# Notebook: a nanobody against a clostridial glutamate decarboxylase

The target is glutamate decarboxylase from Clostridia, an enzyme that removes a carboxyl group from glutamate; the chain used here may be only one domain of it. The binder is a nanobody, a single antibody domain that reaches its target mainly through three loops, CDR1, CDR2 and CDR3. Structures and outcomes alike are computed from modelled interfaces, and none is measured at the bench.

Target sequence: MWTVIYIASDKETALKVEEAIRSEGFLVATREVMKSKRHGCYIEVIVPESEAQEAQNVILEKNL

Starting nanobody: QVQLQESGGGLVQPGGSLRLSCAASGTGSLSNSTGWYRQAPGKERELVASIVNGAAPIYAESVEGRFTISRDNVKNTLYLQMNSLKPEDTAMYYCRDFVRGSWGQGTQVTVSS

Co-folded model of the target and the binder:
Amino acid sequence: MWTVIYIASDKETALKVEEAIRSEGFLVATREVMKSKRHGCYIEVIVPESEAQEAQNVILEKNL
Amino acid sequence: QVQLQESGGGLVQPGGSLRLSCAASGTGSLSNSTGWYRQAPGKERELVASIVNGAAPIYAESVEGRFTISRDNVKNTLYLQMNSLKPEDTAMYYCRDFVRGSWGQGTQVTVSS
């Protein structure tokens, strides 16, 4: 099961977080969630639930 | 893990206002990536608002213009100011720290005449 560990307002930030997690060897993905036609989307960064703790530690360690 | 506690829910009339609070327990602190979710009976939990360092807050379309997410870094507390409440806002509201872990227990908001 995959869970959300980070939400970004833009693609650049989401990709930065995704790459940080992936570079440590963890499975990670992003998905766009429609906010509105006028405001575009936000991006969820998702990981397998079993890896969530360590992926969150990567985010903390990199001060993201 | 950081433990989170929501408060400020209650019964309110349509058009009314409530302010929800979420505090980290013990010596822990909230991260810079936090938000509020809600879950109405029979529905999936949905994002209401989130705030991350250096970026504008994100709001669900259904609450934009009515709800405001904010943080008090001195009190280490996340807030959700809810104005112009509608019956469809009725739900259990949860805070979440996306970086540090688990959910809070939730606080019930009921909008009914």
């Amino acid at each position: 099961m995959w869970t959300v560990i980070y939400i970004a307002s833009d693609k650049e930030t989401a990709l930065k977080v995704e790459e940080a997690i992936r570079s440590e060897g963890f499975l990670v993905a992003t998905r766009e969630v429609m906010k509105s036609k006028r405001h575009g989307c936000y991006i969820e960064v998702i990981v397998p639930e079993s890896e969530a703790q360590e992926a969150q530690n990567v985010i903390l360690e990199k001060n993201l | 893990q950081v433990q989170l506690q929501e408060s400020g829910g209650g019964l309110v009339q349509p058009g009314g206002s409530l302010r929800l609070s979420c505090a980290a327990s013990g010596t822990g602190s909230l991260s810079n990536s936090t938000g509020w979710y809600r879950q109405a009976p029979g529905k999936e939990r949905e994002l209401v608002a989130s705030i991350v360092n250096g970026a504008a807050p994100i709001y669900a379309e259904s609450v934009e213009g009515r709800f405001t997410i904010s943080r008090d870094n001195v009190k280490n507390t996340l807030y959700l100011q809810m104005n112009s409440l509608k019956p469809e806002d009725t739900a259990m509201y949860y805070c979440r720290d996306f970086v540090r872990g688990s959910w809070g227990q939730g606080t019930q908001v009921t909008v009914s005449s």

Binder residues are numbered sequentially along the chain, not by an antibody scheme. On the target, the site centers on a strand running from T3 to A8, with S9 and D10 just after it. Around it lie K35, S36, H39 and Y42, the helix residues A52, Q56, I59 and L60, and N63 and L64 near the chain's end. It offers both greasy and polar surface.

The starting nanobody has no reliably modelled pose, so its contacts are unknown. It serves as the first working design.

## Candidate 1: Y59F/F98Y

Y59 sits in CDR2 and F98 in CDR3. One mutation removes a ring hydroxyl and the other adds one. What the old residues touch is unknown.

Following Y59F/F98Y, this binder is predicted to bind the target less tightly, and the working design stays as it is. The new pose is also unreliable, so no contact explains the result, and the pair alone cannot say which mutation matters.

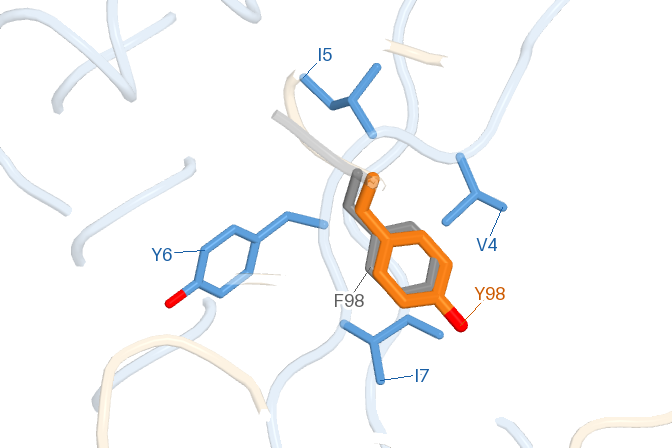
Close-up of F98Y, with the old side chain in gray, the new one in orange and target residues V4, I5, Y6 and I7 in blue. Dashes in these pictures mark polar contacts in a single prediction; a bond that most other predictions lack is treated as absent in the text.

## Candidate 2: S33I

S33 is a small, polar CDR1 residue, and its contacts are still unresolved. Isoleucine is larger and purely greasy.

In the presence of S33I, predicted binding to the target appears diminished, and S33 is kept. The model gives no dependable contacts for I33. A possible reason is that isoleucine's side chain cannot hydrogen-bond, whereas serine's can.

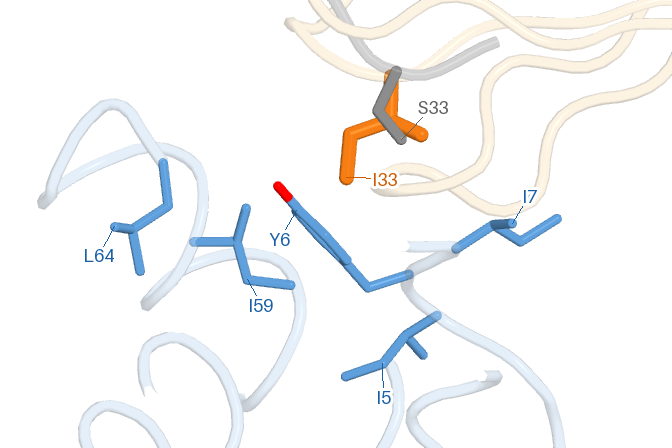
Close-up of S33I beside target residues I5, Y6, I7, I59 and L64.

## Candidate 3: F98Y

This candidate tests the CDR3 mutation without its earlier partner. The contacts of F98 remain unknown.

Upon F98Y, the complex with the target is predicted to form less readily, so F98 stays. F98Y is therefore unfavorable by itself in this background, while Y59F alone remains untested. Y98 has no trustworthy pose either; tyrosine's slightly greater size may be a burden here, but the contacts cannot confirm it.

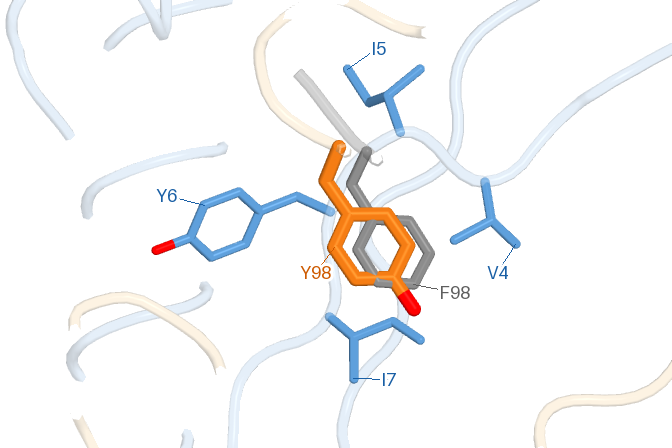
Close-up of F98Y beside target residues V4, I5, Y6 and I7.

## Candidate 4: V99R

V99 is a compact, greasy residue in CDR3, with contacts not yet known. Arginine is long and positively charged.

Predicted affinity class for V99R: compromised. The working design is unchanged. No clear pose emerges for R99, though a charged side chain may suit this position poorly if its surroundings are greasy.

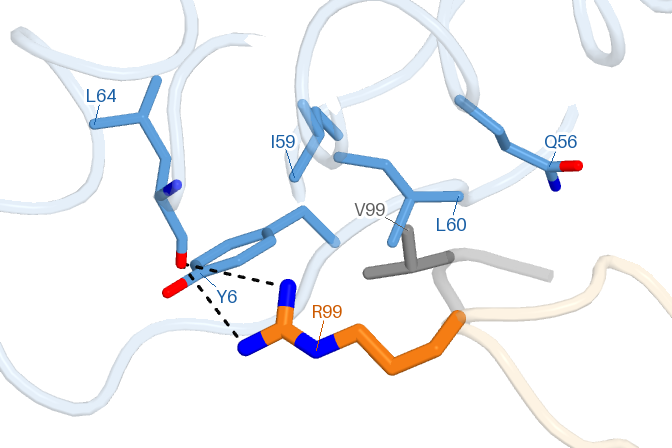
Close-up of V99R beside target residues Y6, Q56, I59, L60 and L64.

## Candidate 5: N32D/R100K

N32 is in CDR1 and R100 in CDR3. N32D introduces a negative charge, while R100K keeps a positive one on a different side chain. Neither old residue has a known contact.

Following N32D/R100K, this binder is predicted to bind the target less tightly, and both mutations are dropped. The new contacts are as uncertain as the old. With two changes made together, the loss cannot be assigned to either.

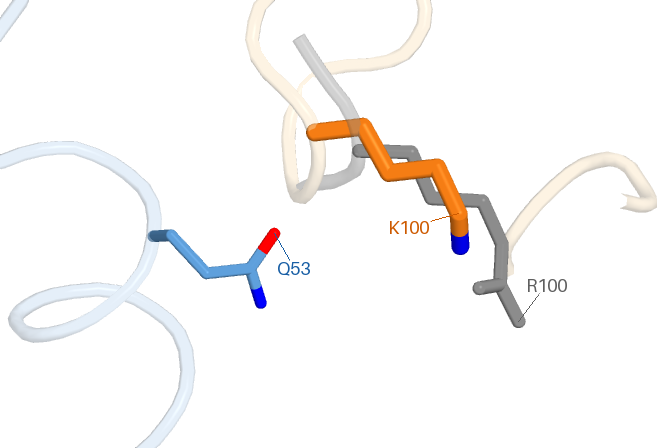
Close-up of R100K beside target residue Q53, with the old binder laid onto the new pose.

## Candidate 6: V99D

The same CDR3 valine now becomes aspartate, which is closer to valine in size than arginine is but negatively charged. The contacts of V99 are still unknown.

In the presence of V99D, predicted binding appears diminished, and V99 remains. D99 cannot be placed with confidence. Since charges of both signs do worse here, the likelier problem is charge itself rather than its sign.

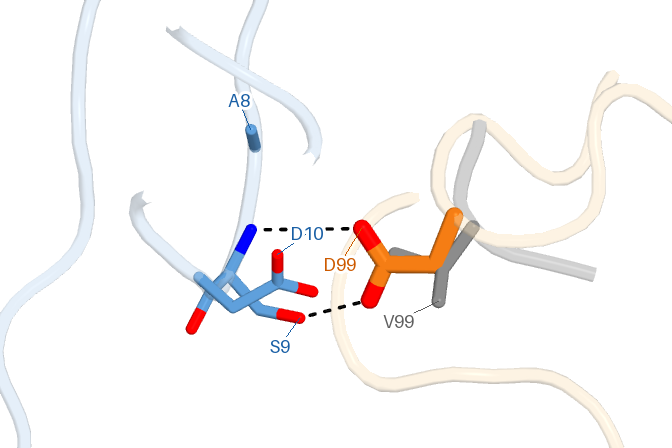
Close-up of V99D beside target residues A8, S9 and D10, with the old binder laid onto the new pose.

## Candidate 7: R96L

R96 lies at the start of CDR3, with no contacts yet established. Leucine replaces its long, charged side chain with a shorter, greasy one.

Upon R96L, the complex is predicted to form less readily, so R96 is retained. The pose of L96 is unreliable too. The loss may reflect arginine's charge and hydrogen-bonding ability, neither of which leucine's side chain has.

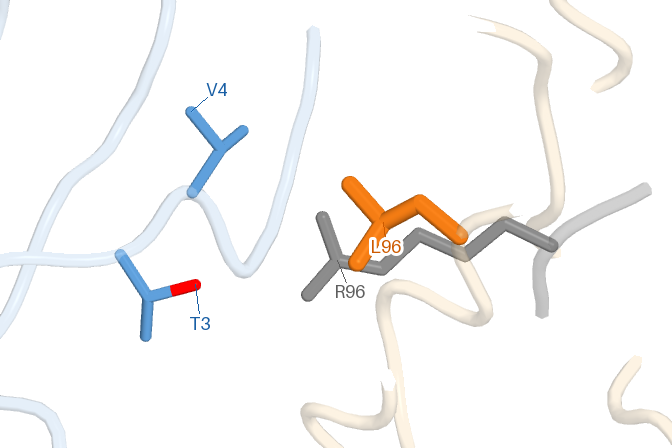
Close-up of R96L beside target residues T3 and V4.

## Candidate 8: V52N

V52 is a greasy CDR2 residue whose contacts are unknown. Asparagine is similar in size but polar.

Predicted affinity class for V52N: improved. The mutation is carried forward. N52 now appears in a confident contact, its side chain hydrogen-bonding to the backbone of target I7. Valine's side chain cannot make such a bond, which probably accounts for some of the gain.

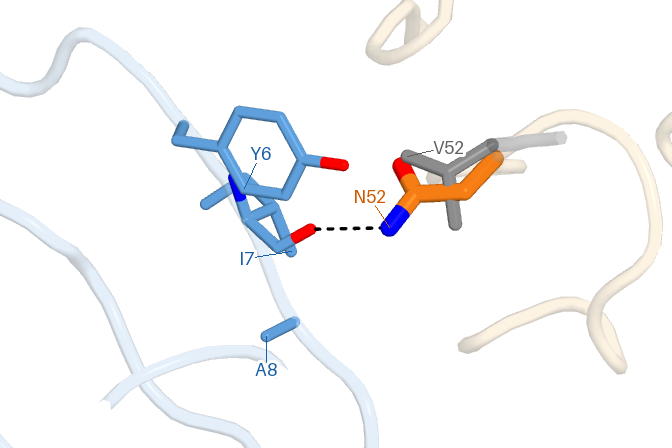
Close-up of V52N beside target residues Y6, I7 and A8.

## Candidate 9: N32W/V99H

The working design now has contacts to read. In CDR1, the N32 side chain hydrogen-bonds to the backbone of target L64 and lies against that residue. In CDR3, V99 nestles among target Y6, Q56, I59 and L60. The candidate puts a large aromatic ring at 32 and a polar ring at 99.

Following N32W/V99H, this binder is predicted to bind the target much less tightly, and the working design stands. Neither new residue has a reliable pose. Tryptophan may be too bulky and histidine too polar for these places, but the pair does not separate the two effects.

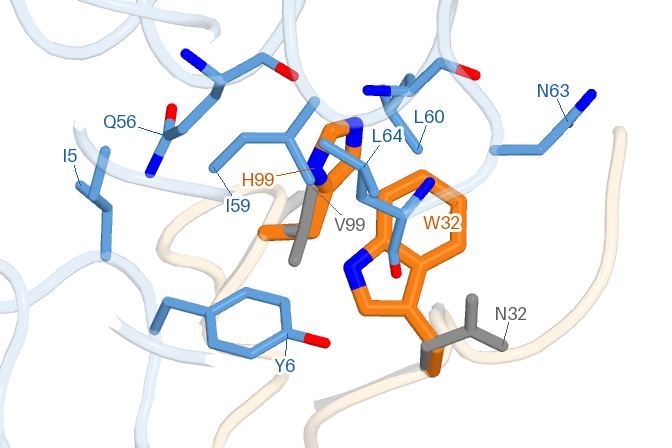
Close-up of N32W and V99H beside target residues I5, Y6, Q56, I59, L60, N63 and L64, with the variant laid onto the earlier design's pose.

## Candidate 10: A55K

A55 is a small CDR2 residue that only grazes target S9. Lysine adds length and a positive charge.

In the presence of A55K, predicted binding appears enhanced, and K55 joins the working design. It forms a salt bridge with target D10 and a hydrogen bond with T13, while binder S50 loses its packing against I7. Opposite charges attract, so the bridge to D10 is a plausible source of the gain.

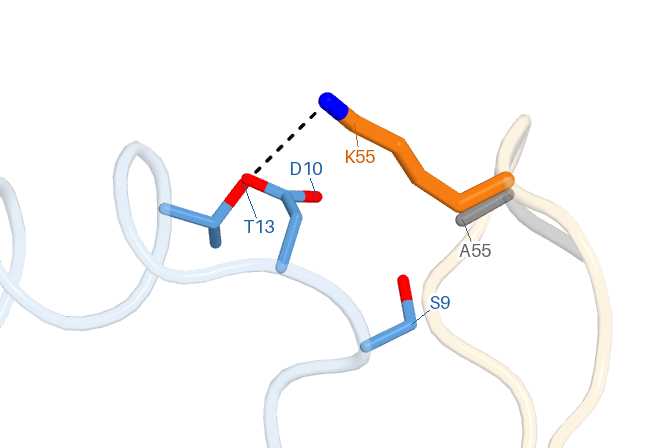
Close-up of A55K beside target residues S9, D10 and T13.

## Candidate 11: S33N/F98N

In CDR1, S33 rests on target Y6 and its side chain hydrogen-bonds to the backbone of I7. In CDR3, F98 packs against V4, I5 and I7, and its backbone hydrogen-bonds to Q56. Both positions become asparagine.

Upon S33N/F98N, the complex is predicted to form more readily, and both mutations are carried forward. N33 keeps the bond to I7 and now packs on I7 as well as Y6, while N98 makes only light contact with the strand. Elsewhere, S50 regains I7 and N52 shifts its hydrogen bond from the I7 backbone to Y6, which it also packs against; K55 loses its bridge to D10. Asparagine's polarity plausibly suits position 33, but the gain belongs to the pair.

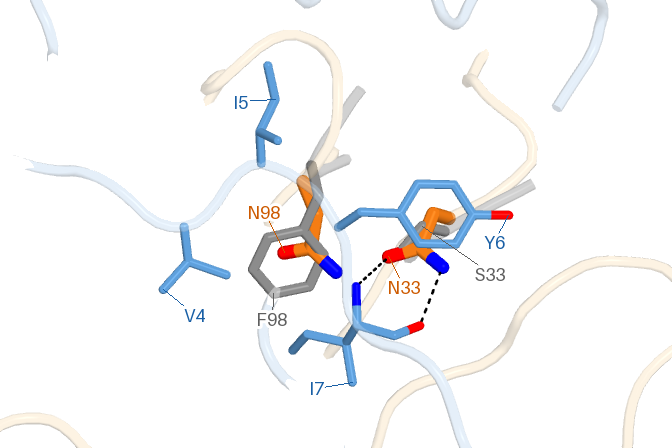
Close-up of S33N and F98N beside target residues V4, I5, Y6 and I7.

## Candidate 12: A56P/G101L

A56, in CDR2, lightly touches target S9. G101, in CDR3, has no steady contact. Proline is more rigid than alanine, and leucine gives glycine's position a greasy side chain.

Predicted affinity class for A56P/G101L: improved. Both mutations enter the working design. P56 still only brushes S9, while L101 packs on I5 and A52; R100 loses its contact with Q56. The new greasy contact may help, though A56P could also contribute.

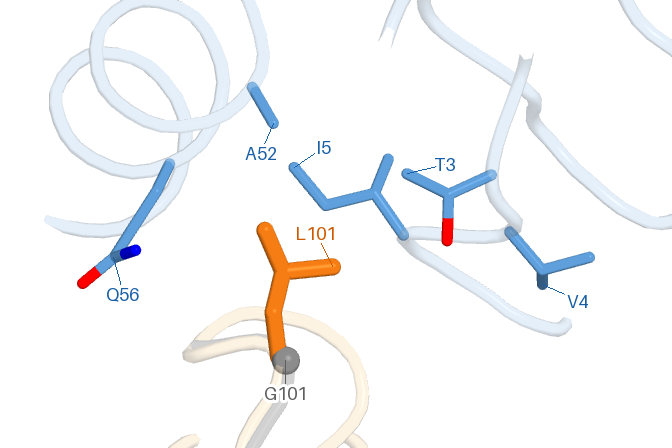
Close-up of G101L beside target residues T3, V4, I5, A52 and Q56.

## Candidate 13: N98Y

N98 lies lightly against target V4, I5, Y6 and I7. Tyrosine brings a much larger, aromatic side chain to this CDR3 position.

Following N98Y, this binder is predicted to bind the target much less tightly, so N98 stays. Y98 has no dependable pose. Its bulk may disturb the fit.

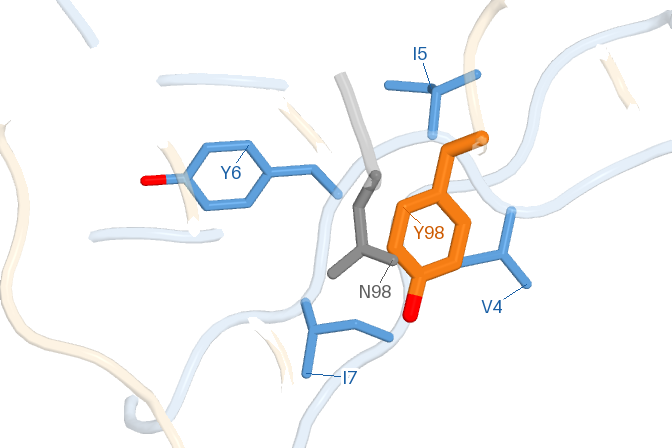
Close-up of N98Y beside target residues V4, I5, Y6 and I7.

## Candidate 14: N98Y/R100T

The tyrosine is tried again, now with a change two residues along CDR3. N98 touches the strand lightly, and R100 packs on target L60. Threonine is shorter than arginine and uncharged.

In the presence of N98Y/R100T, predicted binding appears greatly diminished, and neither mutation is kept. Both new residues lack a reliable pose. N98Y is already unfavorable alone, so the share due to R100T is unclear.

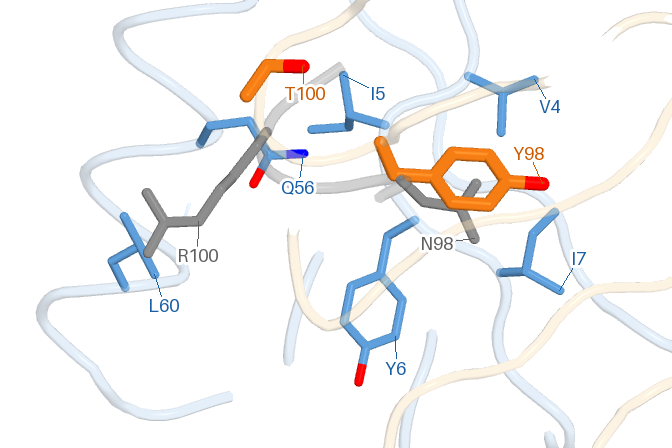
Close-up of N98Y and R100T beside target residues V4, I5, Y6, I7, Q56 and L60.

## Candidate 15: Y59K/R100D

Y59, in CDR2, just grazes target K35, while R100 packs on L60. The candidate places a positive charge at 59 and a negative one at 100.

Upon Y59K/R100D, the complex is predicted to form far less readily, and the working design is unchanged. The backbone of K59 gains a hydrogen bond to K35, but D100 only skims Q56 and no longer packs on L60. That lost packing may contribute, although the two mutations are not separated.

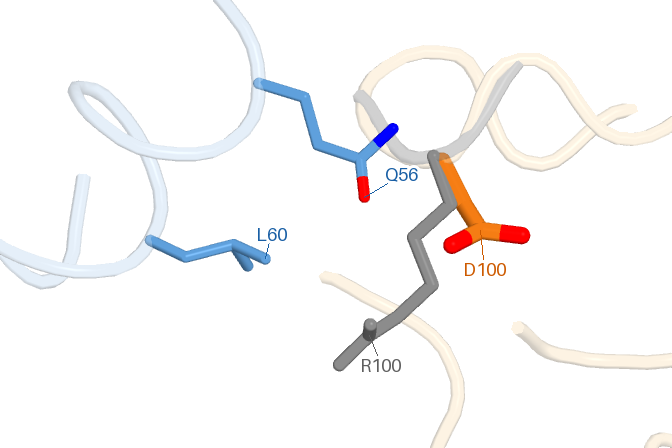
Close-up of R100D beside target residues Q56 and L60.

## Candidate 16: N33F

N33 packs on target Y6 and I7, and its side chain hydrogen-bonds to the I7 backbone. Phenylalanine is larger, aromatic and greasy.

Predicted affinity class for N33F: severely compromised. N33 remains. F33 has no reliable pose, and its side chain cannot replace asparagine's hydrogen bond, a likely part of the loss.

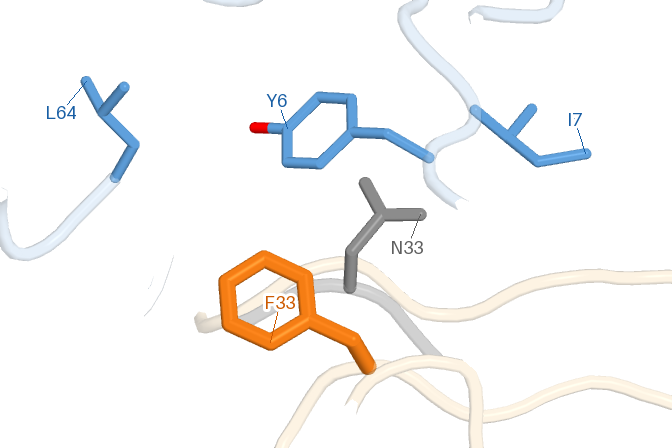
Close-up of N33F beside target residues Y6, I7 and L64.

## The final design

The best design is the one reached with A56P/G101L. It carries S33N, V52N, A55K, A56P, F98N and G101L, and its predicted binding is far better than that of the starting nanobody.

Final nanobody: QVQLQESGGGLVQPGGSLRLSCAASGTGSLSNNTGWYRQAPGKERELVASINNGKPPIYAESVEGRFTISRDNVKNTLYLQMNSLKPEDTAMYYCRDNVRLSWGQGTQVTVSS

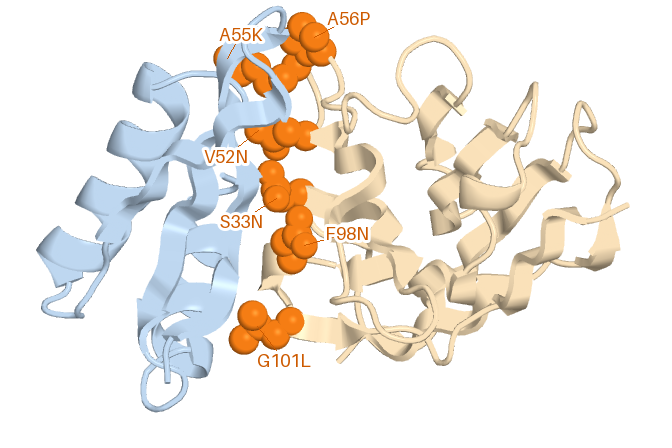
The whole final complex, with the target in pale blue, the binder in pale orange and the side chains that differ from the start shown as orange spheres.

## What this target wants from a binder

The predictions favor polar side chains facing the target's central strand. At 33, asparagine bonds to the I7 backbone, while isoleucine and phenylalanine both do worse; serine also makes that bond, and asparagine's advantage over it is seen only alongside F98N. At 52, asparagine is favored over valine and ends up bonded to Y6. At 96, arginine is favored over leucine, and in the final model it bonds to T3 and the V4 backbone.

Position 99 calls for a small greasy side chain. Valine sits among Y6, Q56, I59 and L60, and its backbone pairs with that of I5. Arginine and aspartate each do worse there, as does histidine when combined with N32W. Leucine at 101 adds contact with I5 and A52, though its benefit is not separated from A56P.

Near D10, a long positive side chain is favored: K55 reaches both D10 and T13 in the final model. Tyrosine at 98 is best avoided, since it does worse than either phenylalanine or asparagine. N32, which holds L64, and R100, which packs on L60, look worth keeping, but every change tried at either came with another mutation, so that advice is tentative. L47 and I58 supply further greasy contact around I7 and Y42, and neither has been varied.